# Side-chain replacements in a minibinder against a Clostridioides helix-turn-helix protein

The target was a helix-turn-helix protein from Clostridioides, or possibly one domain of it.

Target sequence: MKKNKLSVLREENGLTKTDVAIFLNMTPSGITGIERSTKISLDKAIKLSEIYSVSIYDIFNASREFMEA

Starting binder: MKTQEEVIDELLEEILQFSEEVVREKIRRGKELNPEIEEIFKEVERPKVYLVLAMIYNFAEGFSKEELIRIGKRLAKKVEQQ

Every structure and binding outcome described here came from computation, not from experiment.

## Trial 1: K2R/I56L

Binder Lys2, in a loop, only grazed target Ile46 and Glu50, while binder Ile56 in helix 4 had no steady contact. K2R/I56L was expected to strengthen the complex, and the variant became the baseline, the design on which further replacements were made.

Arg2 formed a hydrogen bond to target Ser49 and a salt bridge with target Glu50, and Leu56 packed against target Phe60, although binder Val7 left target Leu42. Arginine's broad charged tip, leucine's different branching, or both may have helped.

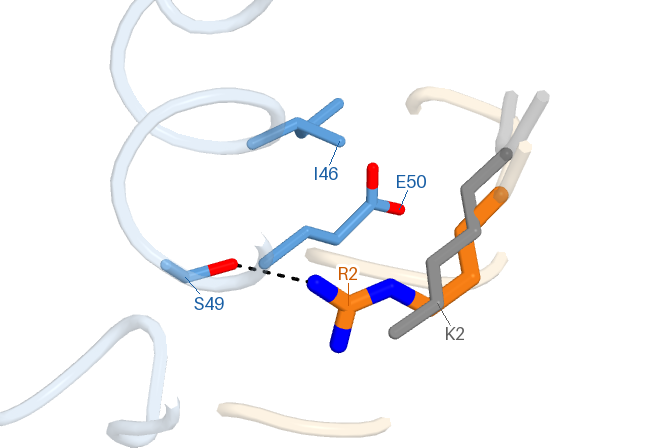
K2R beside target Ile46, Ser49 and Glu50, with the old side chain gray, the new one orange and target residues blue. Here and below, any dashes link polar atoms that lie close in one sampled model; the text follows the consensus of the predictions, so the two can differ.

## Trial 2: E14F/A60W/E61Q

Binder Glu14 in helix 1 hydrogen-bonded to target Ser55 and touched target Tyr57. In the loop after helix 4, binder Ala60 met target Phe60, and binder Glu61 lay along target Lys39, Ile40 and Ser41. In this variant, predicted recognition of the target was far poorer.

No reliable pose emerged. Tryptophan may have been too large for alanine's place, but its effect could not be separated from the others.

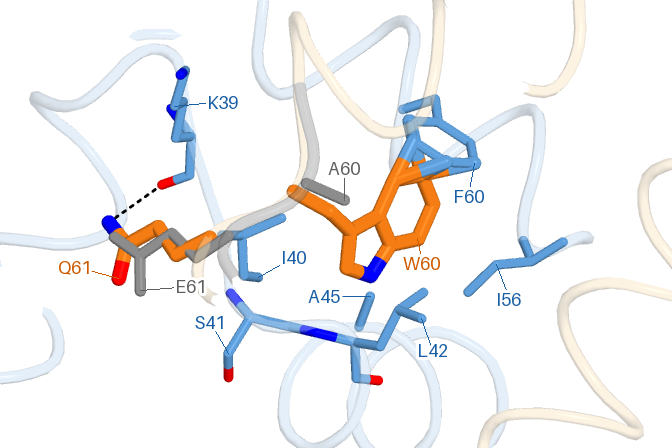
A60W/E61Q with target Lys39, Ile40, Ser41 and Phe60.

## Trial 3: L56V/Y57W/E61D

Binder Leu56 touched target Phe60, binder Tyr57 hydrogen-bonded through its backbone to target Lys39, and binder Glu61 paired backbones with target Ile40. Set against the baseline, the variant was predicted to bind more weakly.

Val56 had no steady contact, Trp57 only brushed target Lys39, and Asp61 retained just its packing against that lysine. The shorter valine probably could not reach target Phe60, though all three positions lost something.

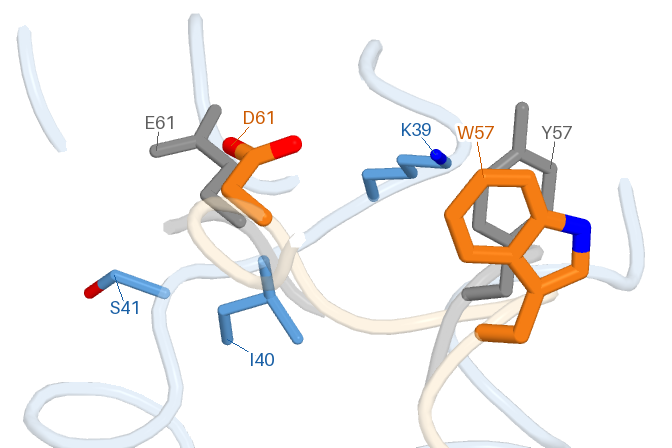
Y57W/E61D with target Lys39, Ile40 and Ser41.

## Trial 4: Q4Y/A60Y/F63L

Binder Gln4 in helix 1 and binder Phe63 in the loop both rested on target Leu42, while binder Ala60 touched target Phe60. These replacements were expected to weaken the complex.

Tyr4 reached target Leu42 and Ile46, but Leu63 lost contact. Tyr60 met target Leu42 instead of Phe60, and binder Glu61 stopped packing against target Ile40 and Ser41. A large ring at position 60 may have displaced the loop.

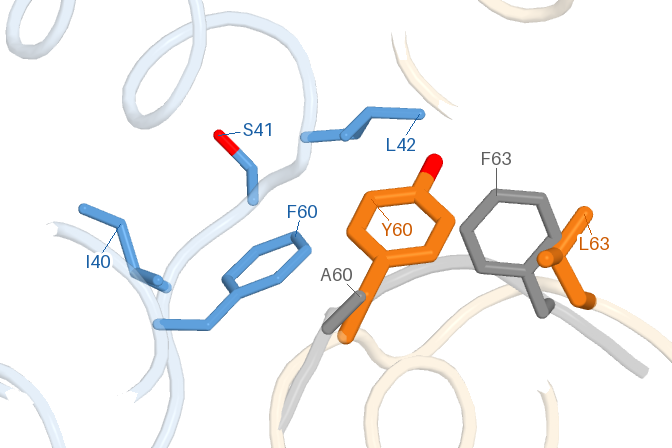
A60Y/F63L with target Ile40, Ser41, Leu42 and Phe60.

## Trial 5: V7W/I15M/K26Y

In binder helix 1, Val7 sat against target Ile46 and Ile56, while Ile15 had no steady partner. Binder Lys26 in helix 2 hydrogen-bonded to target Tyr57. Modelled recognition was far poorer in this variant.

The binder could not be placed with confidence. Crowding of the target's isoleucines by tryptophan was one plausible cause.

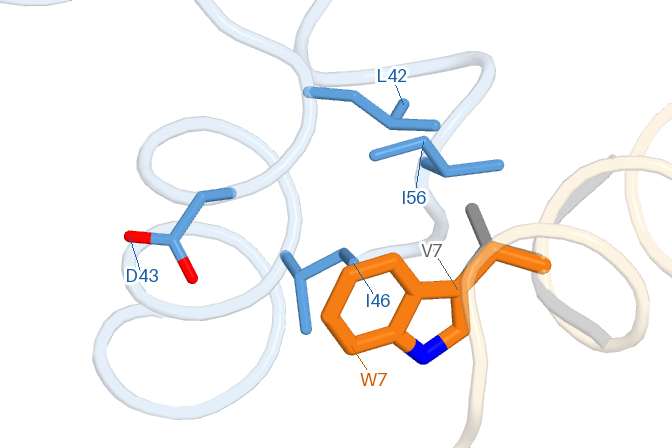
V7W laid onto the baseline pose, with target Leu42, Asp43, Ile46 and Ile56.

## Trial 6: R2K/F59V/Q82S

Binder Arg2 engaged target Ser49 and Glu50. Binder Phe59 in helix 4 paired backbones with target Ile40 and packed against target Phe60 and Arg64, while the binder's terminal Gln82 had no steady contact. Compared with the baseline, the variant was predicted to bind more tightly, and all three replacements were carried forward.

Lys2 merely grazed target Ile46, Val59 kept phenylalanine's contacts, and Ser82 stayed free. Binder Ile15 gained contact with target Tyr57, and binder Leu33 and Asn58 with target Arg64, while binder Phe63 eased off target Leu42. The smaller valine perhaps let neighbouring residues settle closer.

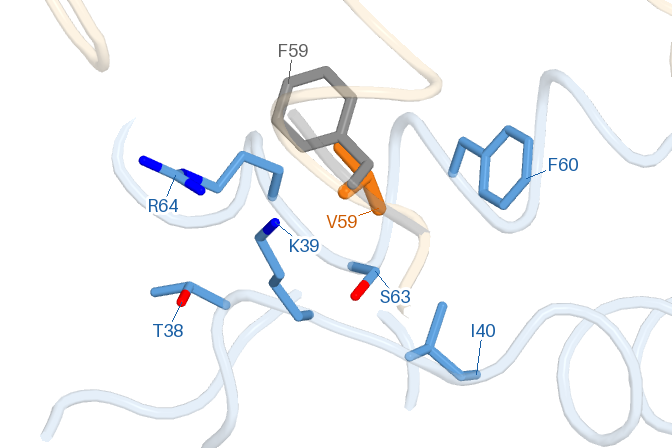
F59V with target Ile40, Phe60 and Arg64.

## Trial 7: Q4K/F18Q

Binder Gln4 leaned on target Leu42, and binder Phe18, in a loop, on target Tyr57. Q4K/F18Q was expected to leave the strength of the complex about the same, so the baseline stood.

Both new side chains kept those partners. Binder Glu14 and Lys26 lost their hydrogen bonds, but Glu14 also escaped the like charge of target Asp58, and binder Phe63 regained target Leu42. Gains and losses may have cancelled.

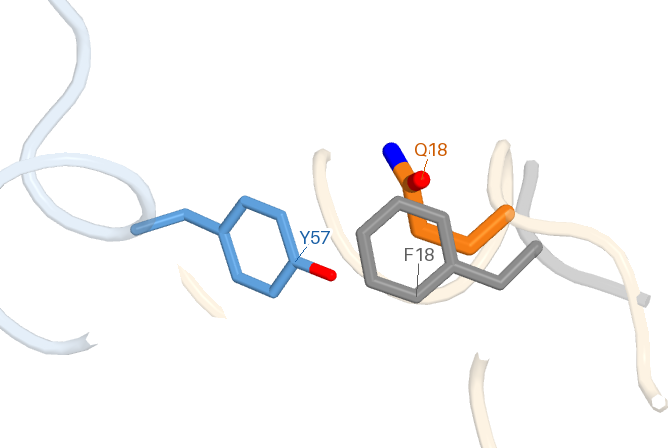
F18Q beside target Tyr57.

## Trial 8: V7D/F63Y

Binder Val7 packed against target Ile46 and Ile56, and binder Phe63 lightly touched target Leu42. In the V7D/F63Y variant, computed recognition was much poorer.

There was no dependable pose to inspect. Burying a charge against hydrocarbon strips it of water without offering a partner, which made Asp7 the likelier cause.

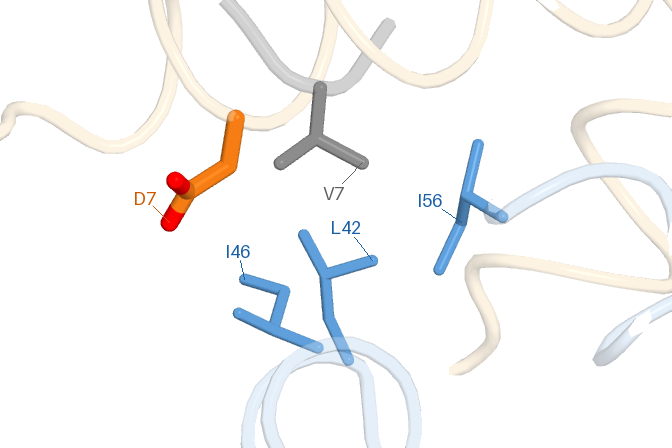
V7D laid onto the baseline pose, with target Leu42, Ile46 and Ile56.

## Trial 9: L11R/L33M/N58F

Binder Leu11 in helix 1 nestled against target Ile56, Tyr57 and Phe60. Binder Leu33 in helix 2 touched target Arg64, to which binder Asn58 in helix 4 made a backbone hydrogen bond. Relative to the baseline, predicted binding was weaker.

The binder adopted a different pose, in which none of the new residues made steady contact. The hydrophobic patch that had held leucine probably could not accommodate a charged arginine.

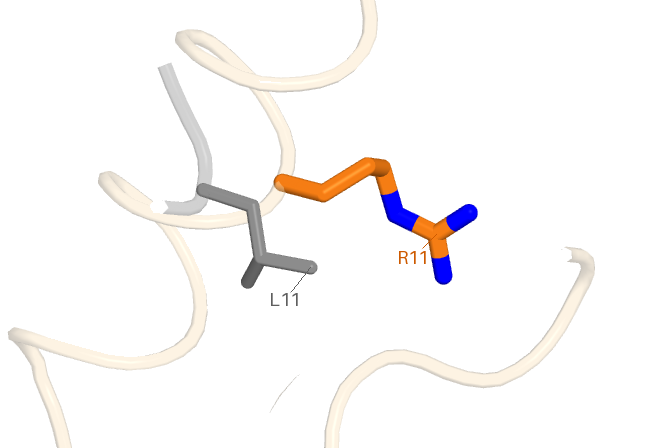
L11R with the old binder laid onto the new pose, where no target residue was near enough to draw.

## Trial 10: L33E/M55I/E61D

Binder Leu33 touched target Arg64, binder Met55 in helix 4 touched target Tyr57 and Phe60, and binder Glu61 followed target Lys39 through Ser41. The replacements were expected to leave the complex about as strong, and were not kept.

Glu33 formed a salt bridge with target Arg64, Ile55 kept both aromatic partners, and Asp61 held the backbone bond to target Ile40 and contact with target Ser41. Binder Ile15 left target Tyr57. Each position retained much of its role, which may explain the tolerance.

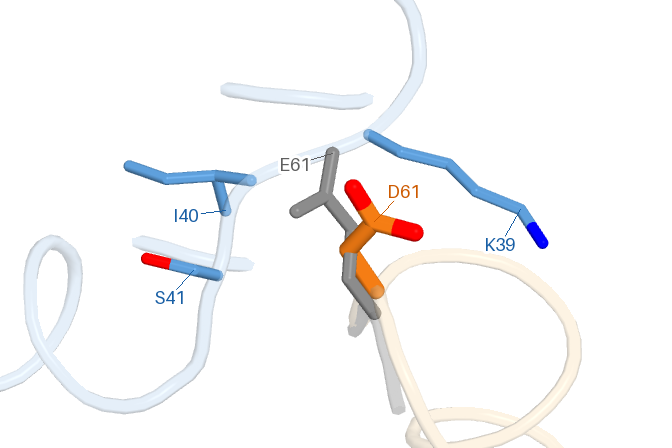
E61D with target Lys39, Ile40 and Ser41.

## Trial 11: K26A/R29E/A60W

In binder helix 2, Lys26 hydrogen-bonded to target Tyr57 and Arg29 skimmed target Glu65. Binder Ala60 met target Phe60. In this variant, predicted recognition was far poorer.

No trustworthy arrangement was found. The replacement shared with trial 2 was A60W, which again suggested crowding, though it was never tested alone.

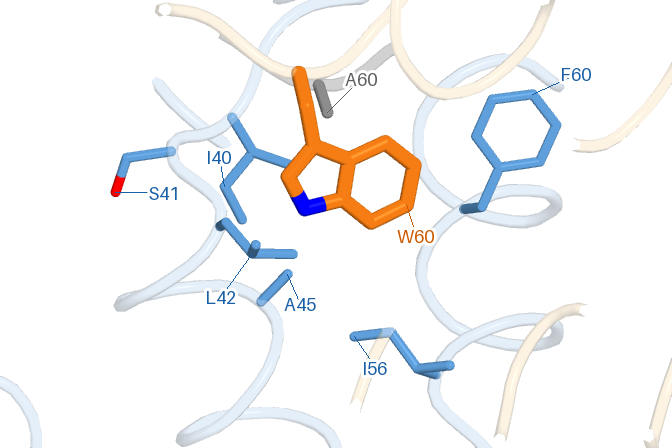
A60W with target Ile40, Leu42, Ala45, Ile56 and Phe60.

## Trial 12: K26Y/M55Y

Binder Lys26 and Met55 both contacted target Tyr57, and the methionine also touched target Phe60. Against the baseline, the variant was modelled as binding far more weakly.

Its pose was uncertain. Since isoleucine had been tolerated at position 55, a wide, rigid tyrosine may have fitted badly, although the loss of Lys26 could also have been responsible.

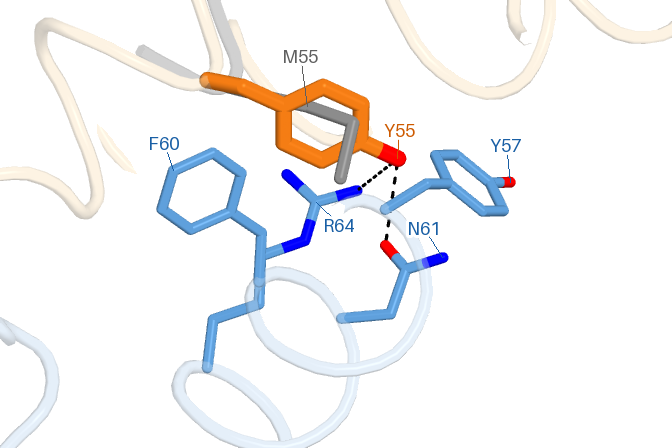
M55Y with target Tyr57, Phe60, Asn61 and Arg64.

## Trial 13: E14H/L33K/A60E

Binder Glu14 contacted target Ser55 and Tyr57, close to target Asp58. Binder Leu33 and Ala60 touched target Arg64 and Phe60, respectively. This combination was expected to weaken the complex.

His14 kept only target Tyr57, and Lys33 hydrogen-bonded to the backbone of target Arg64. Glu60 paired backbones with target Ile40, as binder Glu61 had in the baseline, and binder Val59 reached target Leu42. Binder Leu56, Tyr57 and Asn58 lost contacts, suggesting that the segment had slipped by one residue at the expense of helix 4.

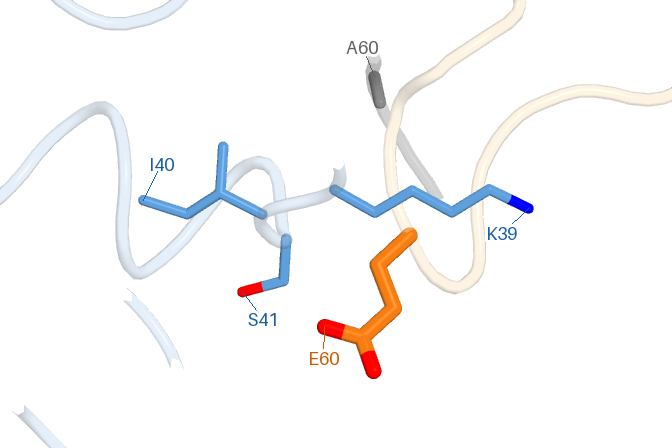
A60E with the old binder laid onto the new pose, beside target Lys39, Ile40 and Ser41.

## Trial 14: N34S/V59F

Binder Asn34, in a loop, had no steady contact, while binder Val59 engaged target Ile40, Phe60 and Arg64. In the N34S/V59F variant, computed recognition was poorer.

Ser34 stayed free and Phe59 kept valine's contacts, but binder Leu33 and Asn58 let go of target Arg64. The ring may have held them away, though an indirect effect of Ser34 remained possible.

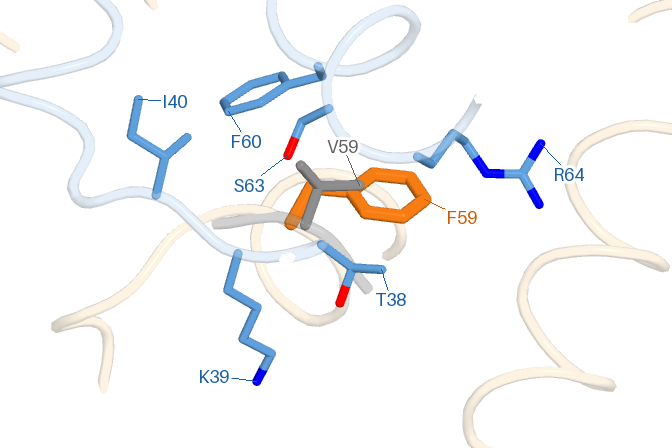
V59F with target Ile40, Phe60 and Arg64.

## Trial 15: K2R/V7A/V59F

Binder Lys2 grazed target Ile46, binder Val7 rested on target Ile46 and Ile56, and binder Val59 engaged target Ile40, Phe60 and Arg64. Compared with the baseline, the variant was predicted to bind more tightly, and it became the new baseline.

Arg2 recovered its bonds to target Ser49 and Glu50, while Ala7 and Phe59 kept their predecessors' partners. Binder Met1 now packed against target Ile46 and Glu50, and binder Gln4 hydrogen-bonded to target Asp43. Alanine perhaps let the start of helix 1 approach more closely, outweighing contacts lost by binder Ile15, Leu33 and Asn58.

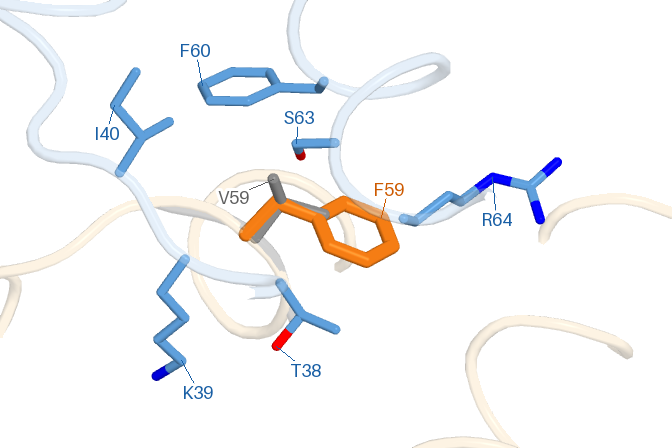
V59F among target Lys39, Ile40, Phe60 and Arg64.

## Trial 16: L56E/Y57F/E61K

Binder Leu56 touched target Phe60, the backbone of binder Tyr57 bonded to target Lys39, and binder Glu61 lay against target Lys39 and Ile40. The replacements were expected to weaken the complex greatly.

No reliable pose was obtained. Glu56 would have put a charge against an aromatic ring, and Lys61 a positive charge beside target Lys39, so either could have contributed.

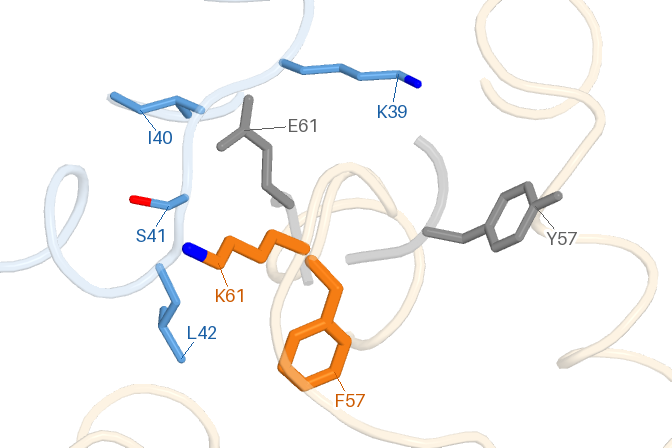
Y57F/E61K with target Lys39, Ile40, Ser41 and Leu42.

## Trial 17: N58K/F59M/E61I

Binder Asn58 brushed target Thr38 and Lys39, while binder Phe59 and Glu61 both paired backbones with target Ile40. In this variant, modelled recognition was poorer.

Met59 and Ile61 preserved the earlier contacts. However, Lys58 sat near target Arg64, and binder Tyr57 lost its bond to target Lys39. That loss and the new repulsion were plausible causes, even though binder Lys26 no longer lay near the same arginine.

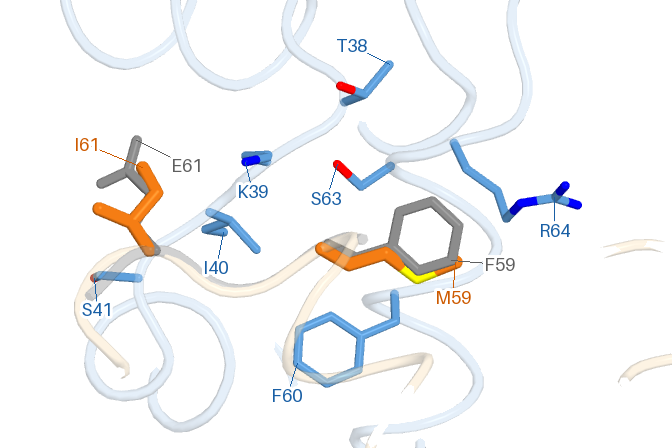
F59M/E61I with target Lys39, Ile40, Phe60 and Arg64.

## Trial 18: R2Y/I15R/K26R

Binder Arg2 bonded to target Ser49 and Glu50, binder Ile15 had no steady contact, and binder Lys26 hydrogen-bonded to target Tyr57 near target Arg64. Relative to the baseline, predicted binding was far weaker.

The placement was too uncertain for contacts to explain this. Tyrosine could not have kept the salt bridge, but earlier baselines had managed without it, so the new arginines may have mattered more.

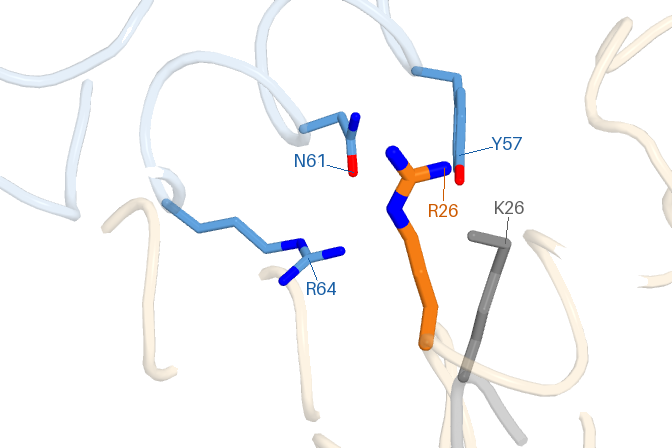
K26R laid onto the baseline pose, with target Tyr57, Asn61 and Arg64.

## Trial 19: L11P/M55Y/E61W

Binder Leu11 and Met55 both packed against target Tyr57 and Phe60, and binder Glu61 against target Lys39 and Ile40. These replacements were expected to weaken the complex severely.

No convincing pose remained. Proline lacks the backbone hydrogen that helical bonding needs and may have disrupted helix 1, while the two large rings may have crowded the interface.

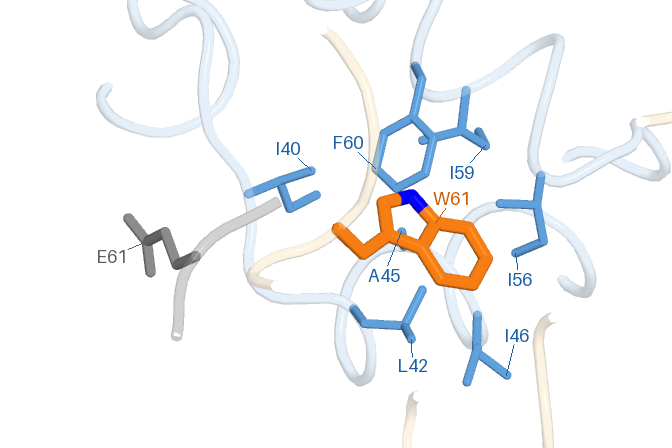
E61W laid onto the baseline pose, with target Ile40, Leu42, Ile46 and Phe60.

## The final design: K2R/V7A/I56L/Q82S

The best design overall came from trial 15. It was predicted to bind far better than the starting binder, and its interface was modelled with confidence.

Final binder: MRTQEEAIDELLEEILQFSEEVVREKIRRGKELNPEIEEIFKEVERPKVYLVLAMLYNFAEGFSKEELIRIGKRLAKKVEQS

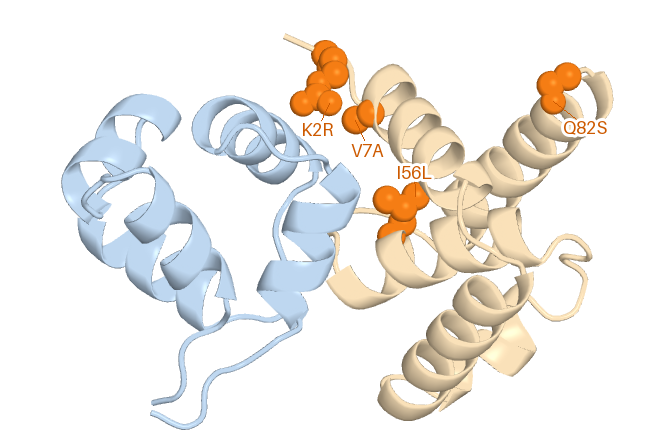
The whole final complex, with the target pale blue, the binder pale orange and side chains that differ from the start as orange spheres.

## What this target wants from a binder

Because replacements always came in groups, preferences at single positions remained inferences. The predictions favored hydrophobic cover for target Tyr57 and Phe60, supplied by binder Leu11, Phe18, Met55, Leu56 and Phe59. Isoleucine also served at binder position 55, valine at 59 and even polar glutamine at 18. Small nonpolar residues were favored at two sites: alanine or valine at binder position 7, facing target Ile46 and Ile56, and alanine at binder position 60.

Around this core, the favored designs paired the backbones of binder residues 59 and 61 with target Ile40, and kept hydrogen bonds from binder Glu14 to target Ser55 and from binder Lys26 to target Tyr57. An acidic side chain suited binder position 61. Binder Arg2 added bonds to target Ser49 and Glu50, although lysine was workable there.

The predictions disfavored variants with large rings at binder positions 7, 55 or 60, charges at 7, 11, 56 or 60, lysine at 58 or 61, or proline within helix 1. Every variant that replaced binder Lys26 also fared far worse, so the predictions supported keeping it.